Student: The target is an XRE family transcriptional regulator from Alphaproteobacteria.

Target sequence: MNFEQKEALARTRKSDPEAIRARLKAARVVVGLGQKEFAEAVQVKQTTYNSQEIKGRPSLEVIRYLHTNHRIDANFILFGDFVQLPGDIQTALFEALSSHD

Starting nanobody, numbered sequentially: QVQLQESGGGLVQAGGSLRLSCAASGRTFRIYSMGWFRQAPGTEREFVAAISWISRPPYYADSVKGRFTISIDKAKNTVYLQMNSLKPEDTAVYYCAAPALVSSSRIRYYWGQGTQVTVSS

Predicted structure:
Amino acid sequence: MNFEQKEALARTRKSDPEAIRARLKAARVVVGLGQKEFAEAVQVKQTTYNSQEIKGRPSLEVIRYLHTNHRIDANFILFGDFVQLPGDIQTALFEALSSHD
Amino acid sequence: QVQLQESGGGLVQAGGSLRLSCAASGRTFRIYSMGWFRQAPGTEREFVAAISWISRPPYYADSVKGRFTISIDKAKNTVYLQMNSLKPEDTAVYYCAAPALVSSSRIRYYWGQGTQVTVSS
């Protein structure tokens, strides 16, 4: 996957709710937790987290948790930048973003 | 398409230890994490612990923190649960679980058959 393909898949520099939702879902997939367990790990109510994910409006708690515990930073979640990510994390995130039915 | 097999359950006295194992087979390339849930009679299945194959660290339910340790052997597609300082309330059937990506951002859980853990006083 070349750089331009990665930018298209991560929707780099796009911060609309749909773009943020896609990256947030991919991040949770890489963390390997369902919505309930992820919400528990972040210490927010499941319904609150589900709303944040659907609306593409992650709270600071969610963003901090992903950065601190899983090395997935705010620049990826909010803006789709990826070159700063560790190589193993970047590979897993692009695999999750590129998944098909 | 993913099969999970638990082992290591049994009867142990309170304060004792057990180590559970769960081996994954089949189409394992789409597994991002593995973990454990448990269910006592008349209750809902509850989360115990999980570990990501990629992003670590592991995550634990509050009721088991400091007593249980989850670990993985990626080469064997196997997750382990070391359970120390066991209490009677830890008595349950323990299920291995693997969330797997089945479509764009959609996760399905695959489950093992379960292994009984009984902690006597």

Every structure here is predicted, and every verdict on binding is computed from those structures rather than measured.

What does S33A+P57Y do in the first round?

Tutor: It ranks higher and becomes the parent sequence. In the binder's CDR1, A33 loses serine's hydrogen bond to the backbone of target G32 but still rests against that residue. In CDR2, P57 only grazed target N69 and H70, whereas Y57 lies against both. Binder R30 also gains a salt bridge to target E95. The added contacts may outweigh the lost bond, though neither mutation can be credited alone.

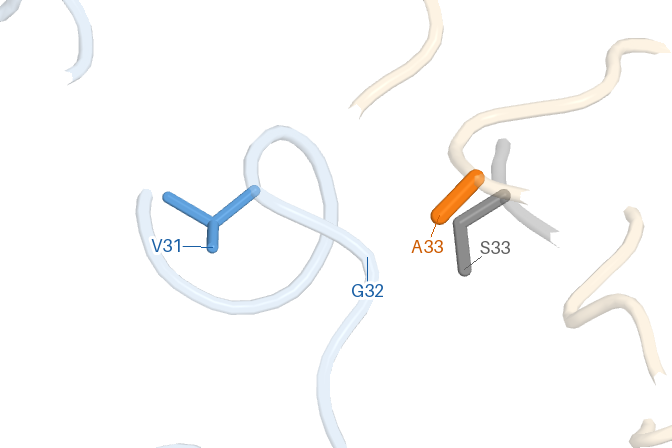
S33A near target V31 and G32, with the old side chain gray, the new one orange and target residues blue. Here and below, any dashes link polar atoms that lie close in one sampled model; the text counts only contacts that most of the models share.

Student: What about A50L in CDR2?

Tutor: The design ranks lower, so A50 stays. Alanine just brushes target L33, and leucine yields no reliable placement of the binder. There may be too little room for the larger side chain.

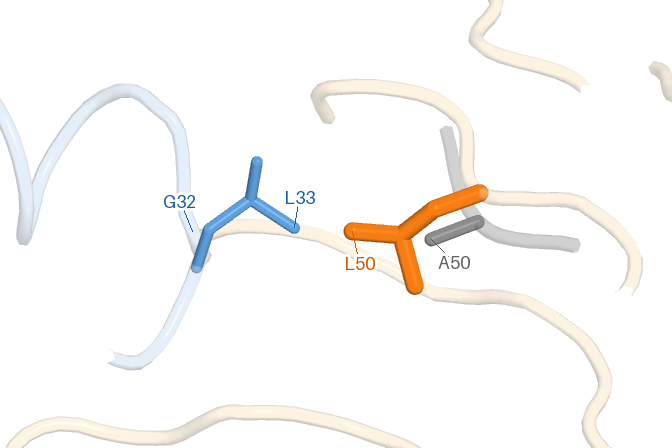
A50L with target G32 and L33.

Student: And Y32V+I54K?

Tutor: The modelled interaction gets much weaker, and the pair is dropped. Binder Y32 covered target V29 and V30, while I54 in CDR2 sat against target D88 and I89. The variant cannot be docked with confidence. Shrinking the ring or putting a charge beside I89 could each spoil hydrophobic contact.

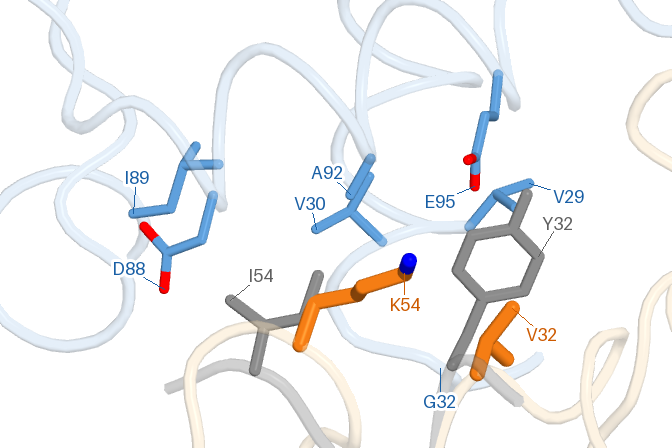
Y32V+I54K with target V29, V30, G32, D88, I89, A92 and E95.

Student: How does Y32F+Y57V fare?

Tutor: It ranks higher and takes over as the parent sequence. F32 keeps target V29 and V30 and also reaches A92, E95 and A96, a largely nonpolar helical surface suited to an aromatic ring. The smaller V57 holds target H70 but gives up N69. Binder S52 and S105 gain hydrogen bonds to target V30 and K25 respectively, while R30 loses its salt bridge. The benefit can't be assigned to either mutation.

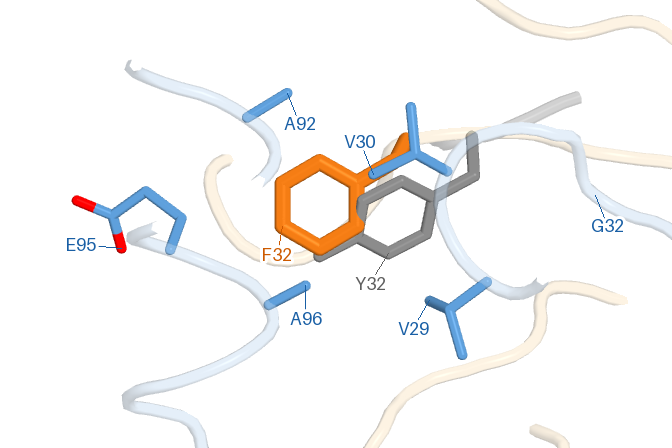
Y32F with target V29, V30, G32, A92, E95 and A96.

Student: What happens with S104D in CDR3?

Tutor: The modelled interaction gets stronger, and D104 is carried forward. Serine skimmed target K25, and aspartate only skims target H100, but the binder shifts position. Its R30 regains the salt bridge to target E95, and its S105 trades the bond with K25 for a backbone-to-backbone hydrogen bond with H100. The gain probably comes through this rearrangement.

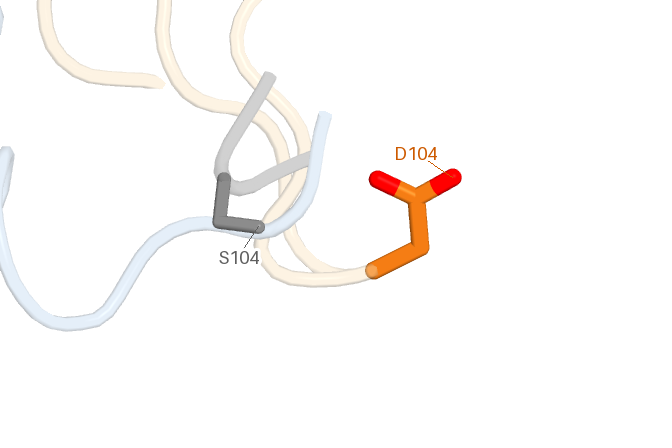
S104D, with the old binder laid onto the new pose and no target residue close enough to draw.

Student: And S52N in CDR2?

Tutor: This ranks higher, giving a new parent sequence. Serine hydrogen-bonded to the backbone of target V30 and touched V31. Asparagine bonds to both backbones and leans against target H70. Its amide reaches a little farther while staying compact, which seems to suit these exposed backbone groups.

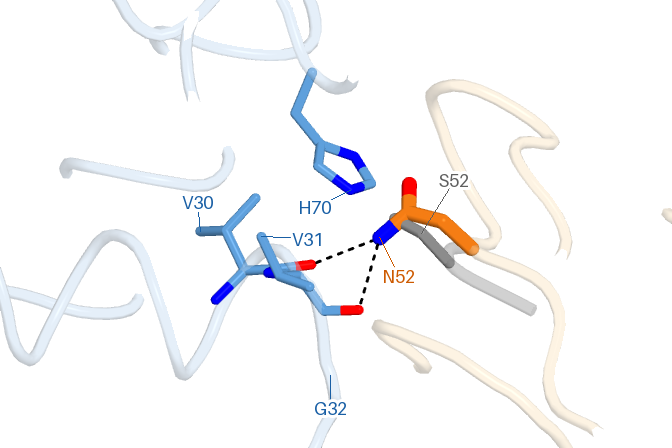
S52N with target V30, V31, G32 and H70.

Student: What comes of N52H+S55A?

Tutor: It ranks far lower and is discarded, with no dependable complex predicted. Histidine puts a ring in place of the amide that bonded to target V30 and V31. Alanine removes the hydroxyl through which binder S55 bonded to target H70. Either loss could be responsible.

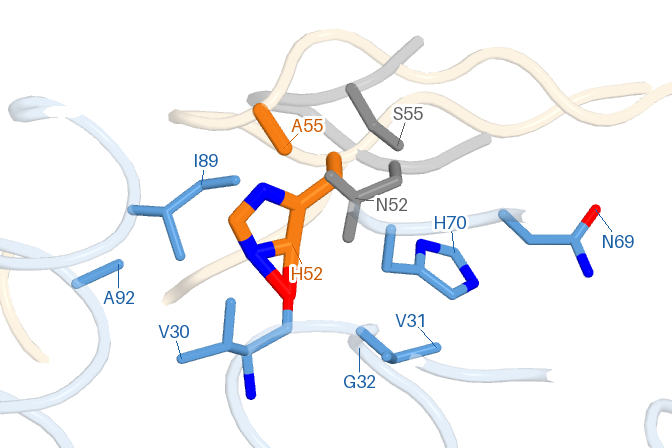
N52H+S55A with target V30, V31, G32, N69, H70, I89 and A92.

Student: What about V102T+Y109K in CDR3?

Tutor: The modelled interaction gets stronger, and both mutations join the parent sequence. Neither position touches the target consistently, before or after. Binder S105 now nestles against target H100, but the contacts don't really explain the improvement.

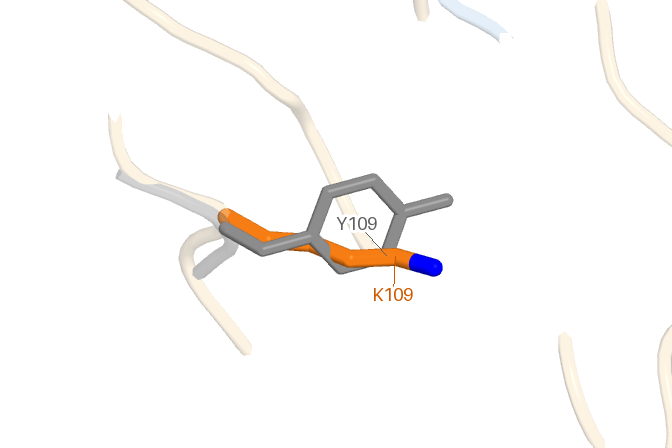
Y109K, with no target residue close enough to draw.

Student: How does I54L+L101P do?

Tutor: It ranks much lower, so the parent sequence stands. L54 meets target D88 and I89 just as isoleucine did. In CDR3, L101 lay against target E95, whereas proline hardly reaches target S99, and binder S105 no longer nestles against H100. Proline's constrained backbone may distort the loop, though a cost from L54 can't be excluded.

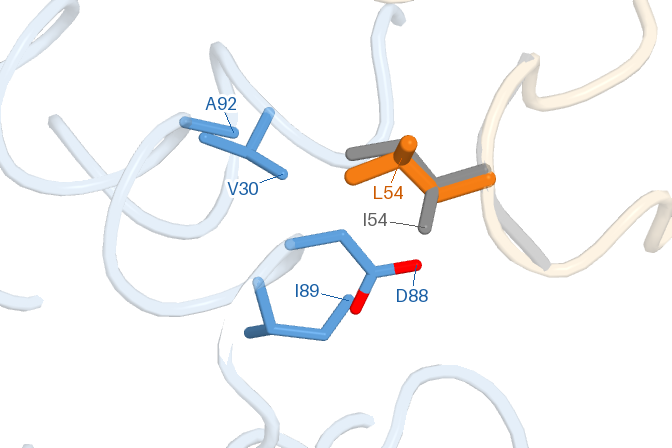
I54L with target V30, D88, I89 and A92.

Student: And S105G+R106K?

Tutor: The ranking is essentially unchanged, and the pair isn't adopted. G105 loses serine's close fit against target H100 but keeps the backbone hydrogen bond, which needs no side chain. K106, long and positive like arginine, still touches H100 and adds target D101. This stretch of CDR3 appears fairly tolerant.

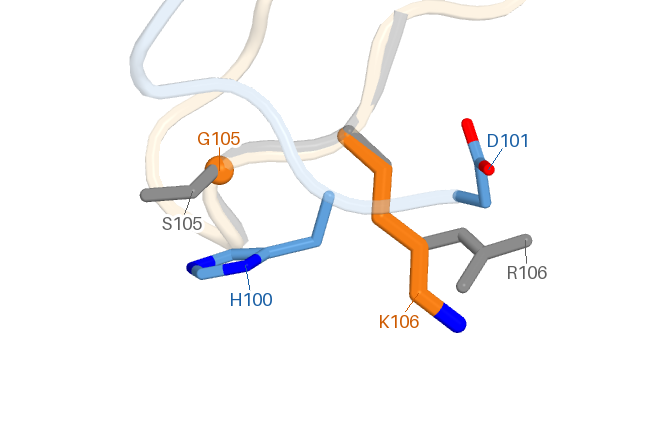
S105G+R106K with target H100 and D101.

Student: What does D104A do?

Tutor: The modelled interaction stays about level, and D104 remains. Alanine loses the faint contact with target H100, and binder S105 fits less closely there. So the earlier gain at position 104 seems not to require a negative charge.

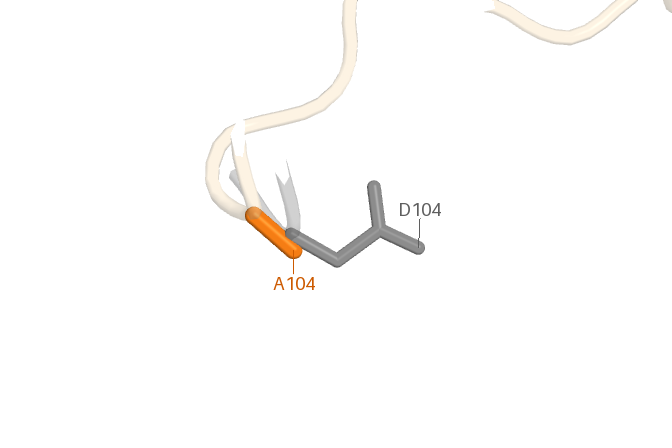
D104A, with no target residue close enough to draw.

Student: What about F32L+N52T?

Tutor: The modelled interaction becomes far weaker, and neither is kept. Where phenylalanine covered target V29 and V30, leucine only grazes the stretch from V29 to G32. T52 touches target V31 and H70 but lacks asparagine's backbone bonds, and binder S55 fits less closely against H70. Nonpolar contact and hydrogen bonding suffer together, so their shares are unclear.

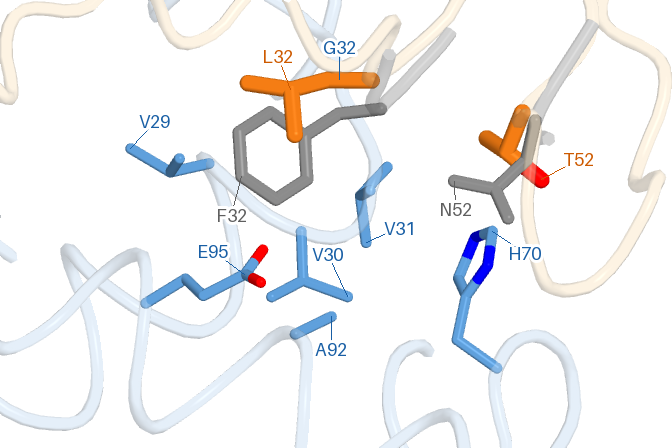
F32L+N52T with target V29, V30, V31, G32, H70, A92 and E95.

Student: And Y59R in CDR2?

Tutor: That ranks far lower and is set aside. Tyrosine lies against target E40 and A41 and hydrogen-bonds to E40. Arginine might seem a natural partner for glutamate, yet no convincing binding position emerges. The flat ring and its hydroxyl apparently fit this helix better than a flexible positive side chain.

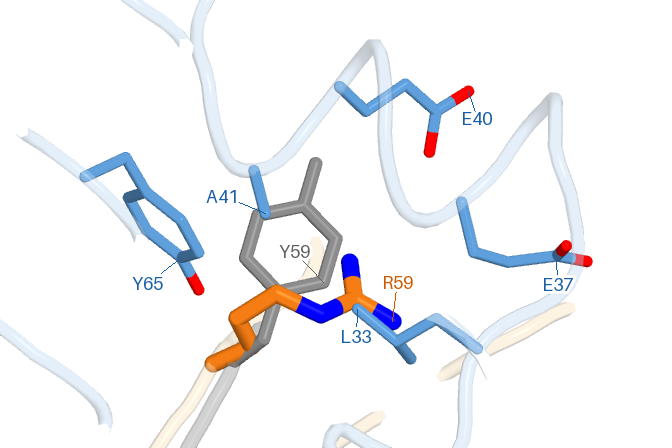
Y59R with target L33, E37, E40, A41 and Y65.

Student: How does F32H+N52Y turn out?

Tutor: It ranks much lower, leaving the parent sequence in place, and the binder's placement becomes uncertain. Histidine offers target V29 and V30 a smaller, more polar ring. Tyrosine brings bulk where asparagine fitted between target H70 and the V30–V31 backbone. Both are plausible causes.

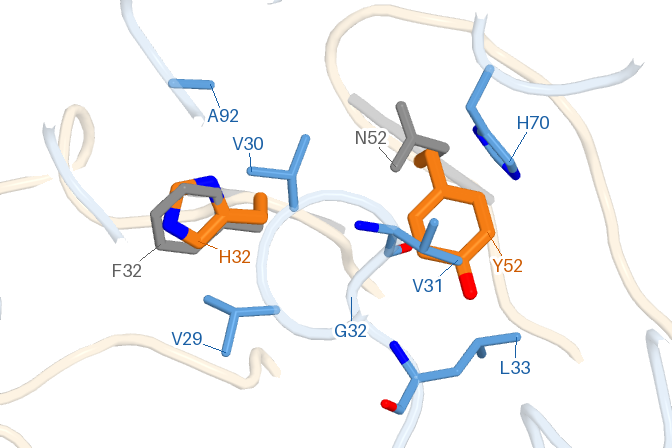
F32H+N52Y laid onto the earlier design's pose, with target V29, V30, V31, G32, L33, H70 and A92.

Student: What about F32Y?

Tutor: The design ranks about the same, so F32 stays. In this parent sequence, either ring covers target V29 and V30. The hydroxyl seems to matter little, which cautions against crediting Y32F for the gain in its own round.

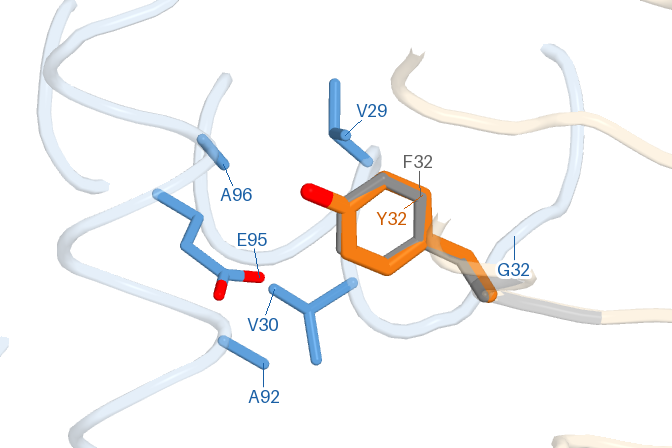
F32Y with target V29, V30, G32, A92, E95 and A96.

Student: And N52R?

Tutor: The modelled interaction gets much weaker, and N52 is retained. Arginine replaces the amide that bonded to target V30 and V31 beside H70, and no trustworthy complex is predicted. It can donate hydrogen bonds, but its length and charge probably don't suit this site.

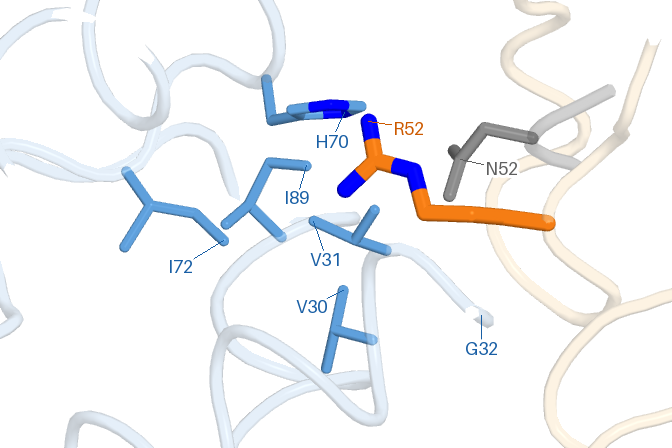
N52R with target V30, V31, G32, H70, I72 and I89.

Student: Which design is best overall?

Tutor: The parent sequence established by V102T+Y109K. It carries Y32F+S33A+S52N+P57V+V102T+S104D+Y109K relative to the start, ranks far higher, and has a confidently predicted interface.

Final sequence: QVQLQESGGGLVQAGGSLRLSCAASGRTFRIFAMGWFRQAPGTEREFVAAINWISRVPYYADSVKGRFTISIDKAKNTVYLQMNSLKPEDTAVYYCAAPALTSDSRIRKYWGQGTQVTVSS

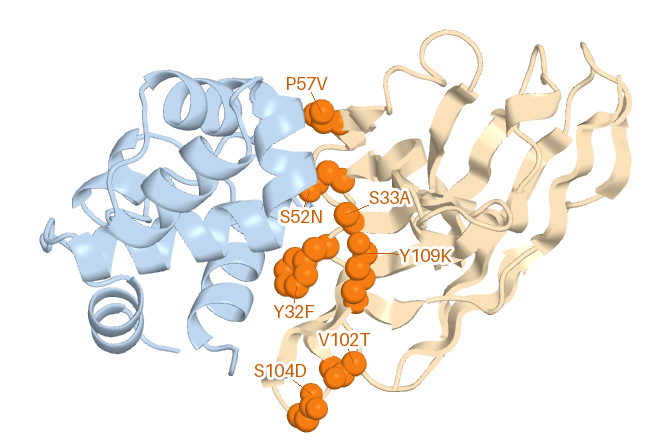
The whole final complex, with the target pale blue, the binder pale orange and side chains that differ from the start as orange spheres.

Student: So what does this target want from a binder?

Tutor: The predictions favor close coverage of target V29 to G32. That means phenylalanine or tyrosine at binder position 32, alanine serving at 33, and above all a compact hydrogen-bonding side chain at 52, with asparagine the best tried.

Around that core, they favor keeping binder Y59 against target E40 and A41. The best design also sets I54 against target D88 and I89, S55 and V57 against H70, and R30 and L101 against E95, although these binder residues are never varied alone. CDR3 meets target H100 partly through its backbone, and positions 104 to 106 allow some variation.

The predictions disfavor leucine at binder position 50 and arginine at 52 or 59. On the less certain evidence of paired mutations, they also argue against valine, leucine or histidine at 32, threonine or rings at 52, lysine at 54, alanine at 55 and proline at 101.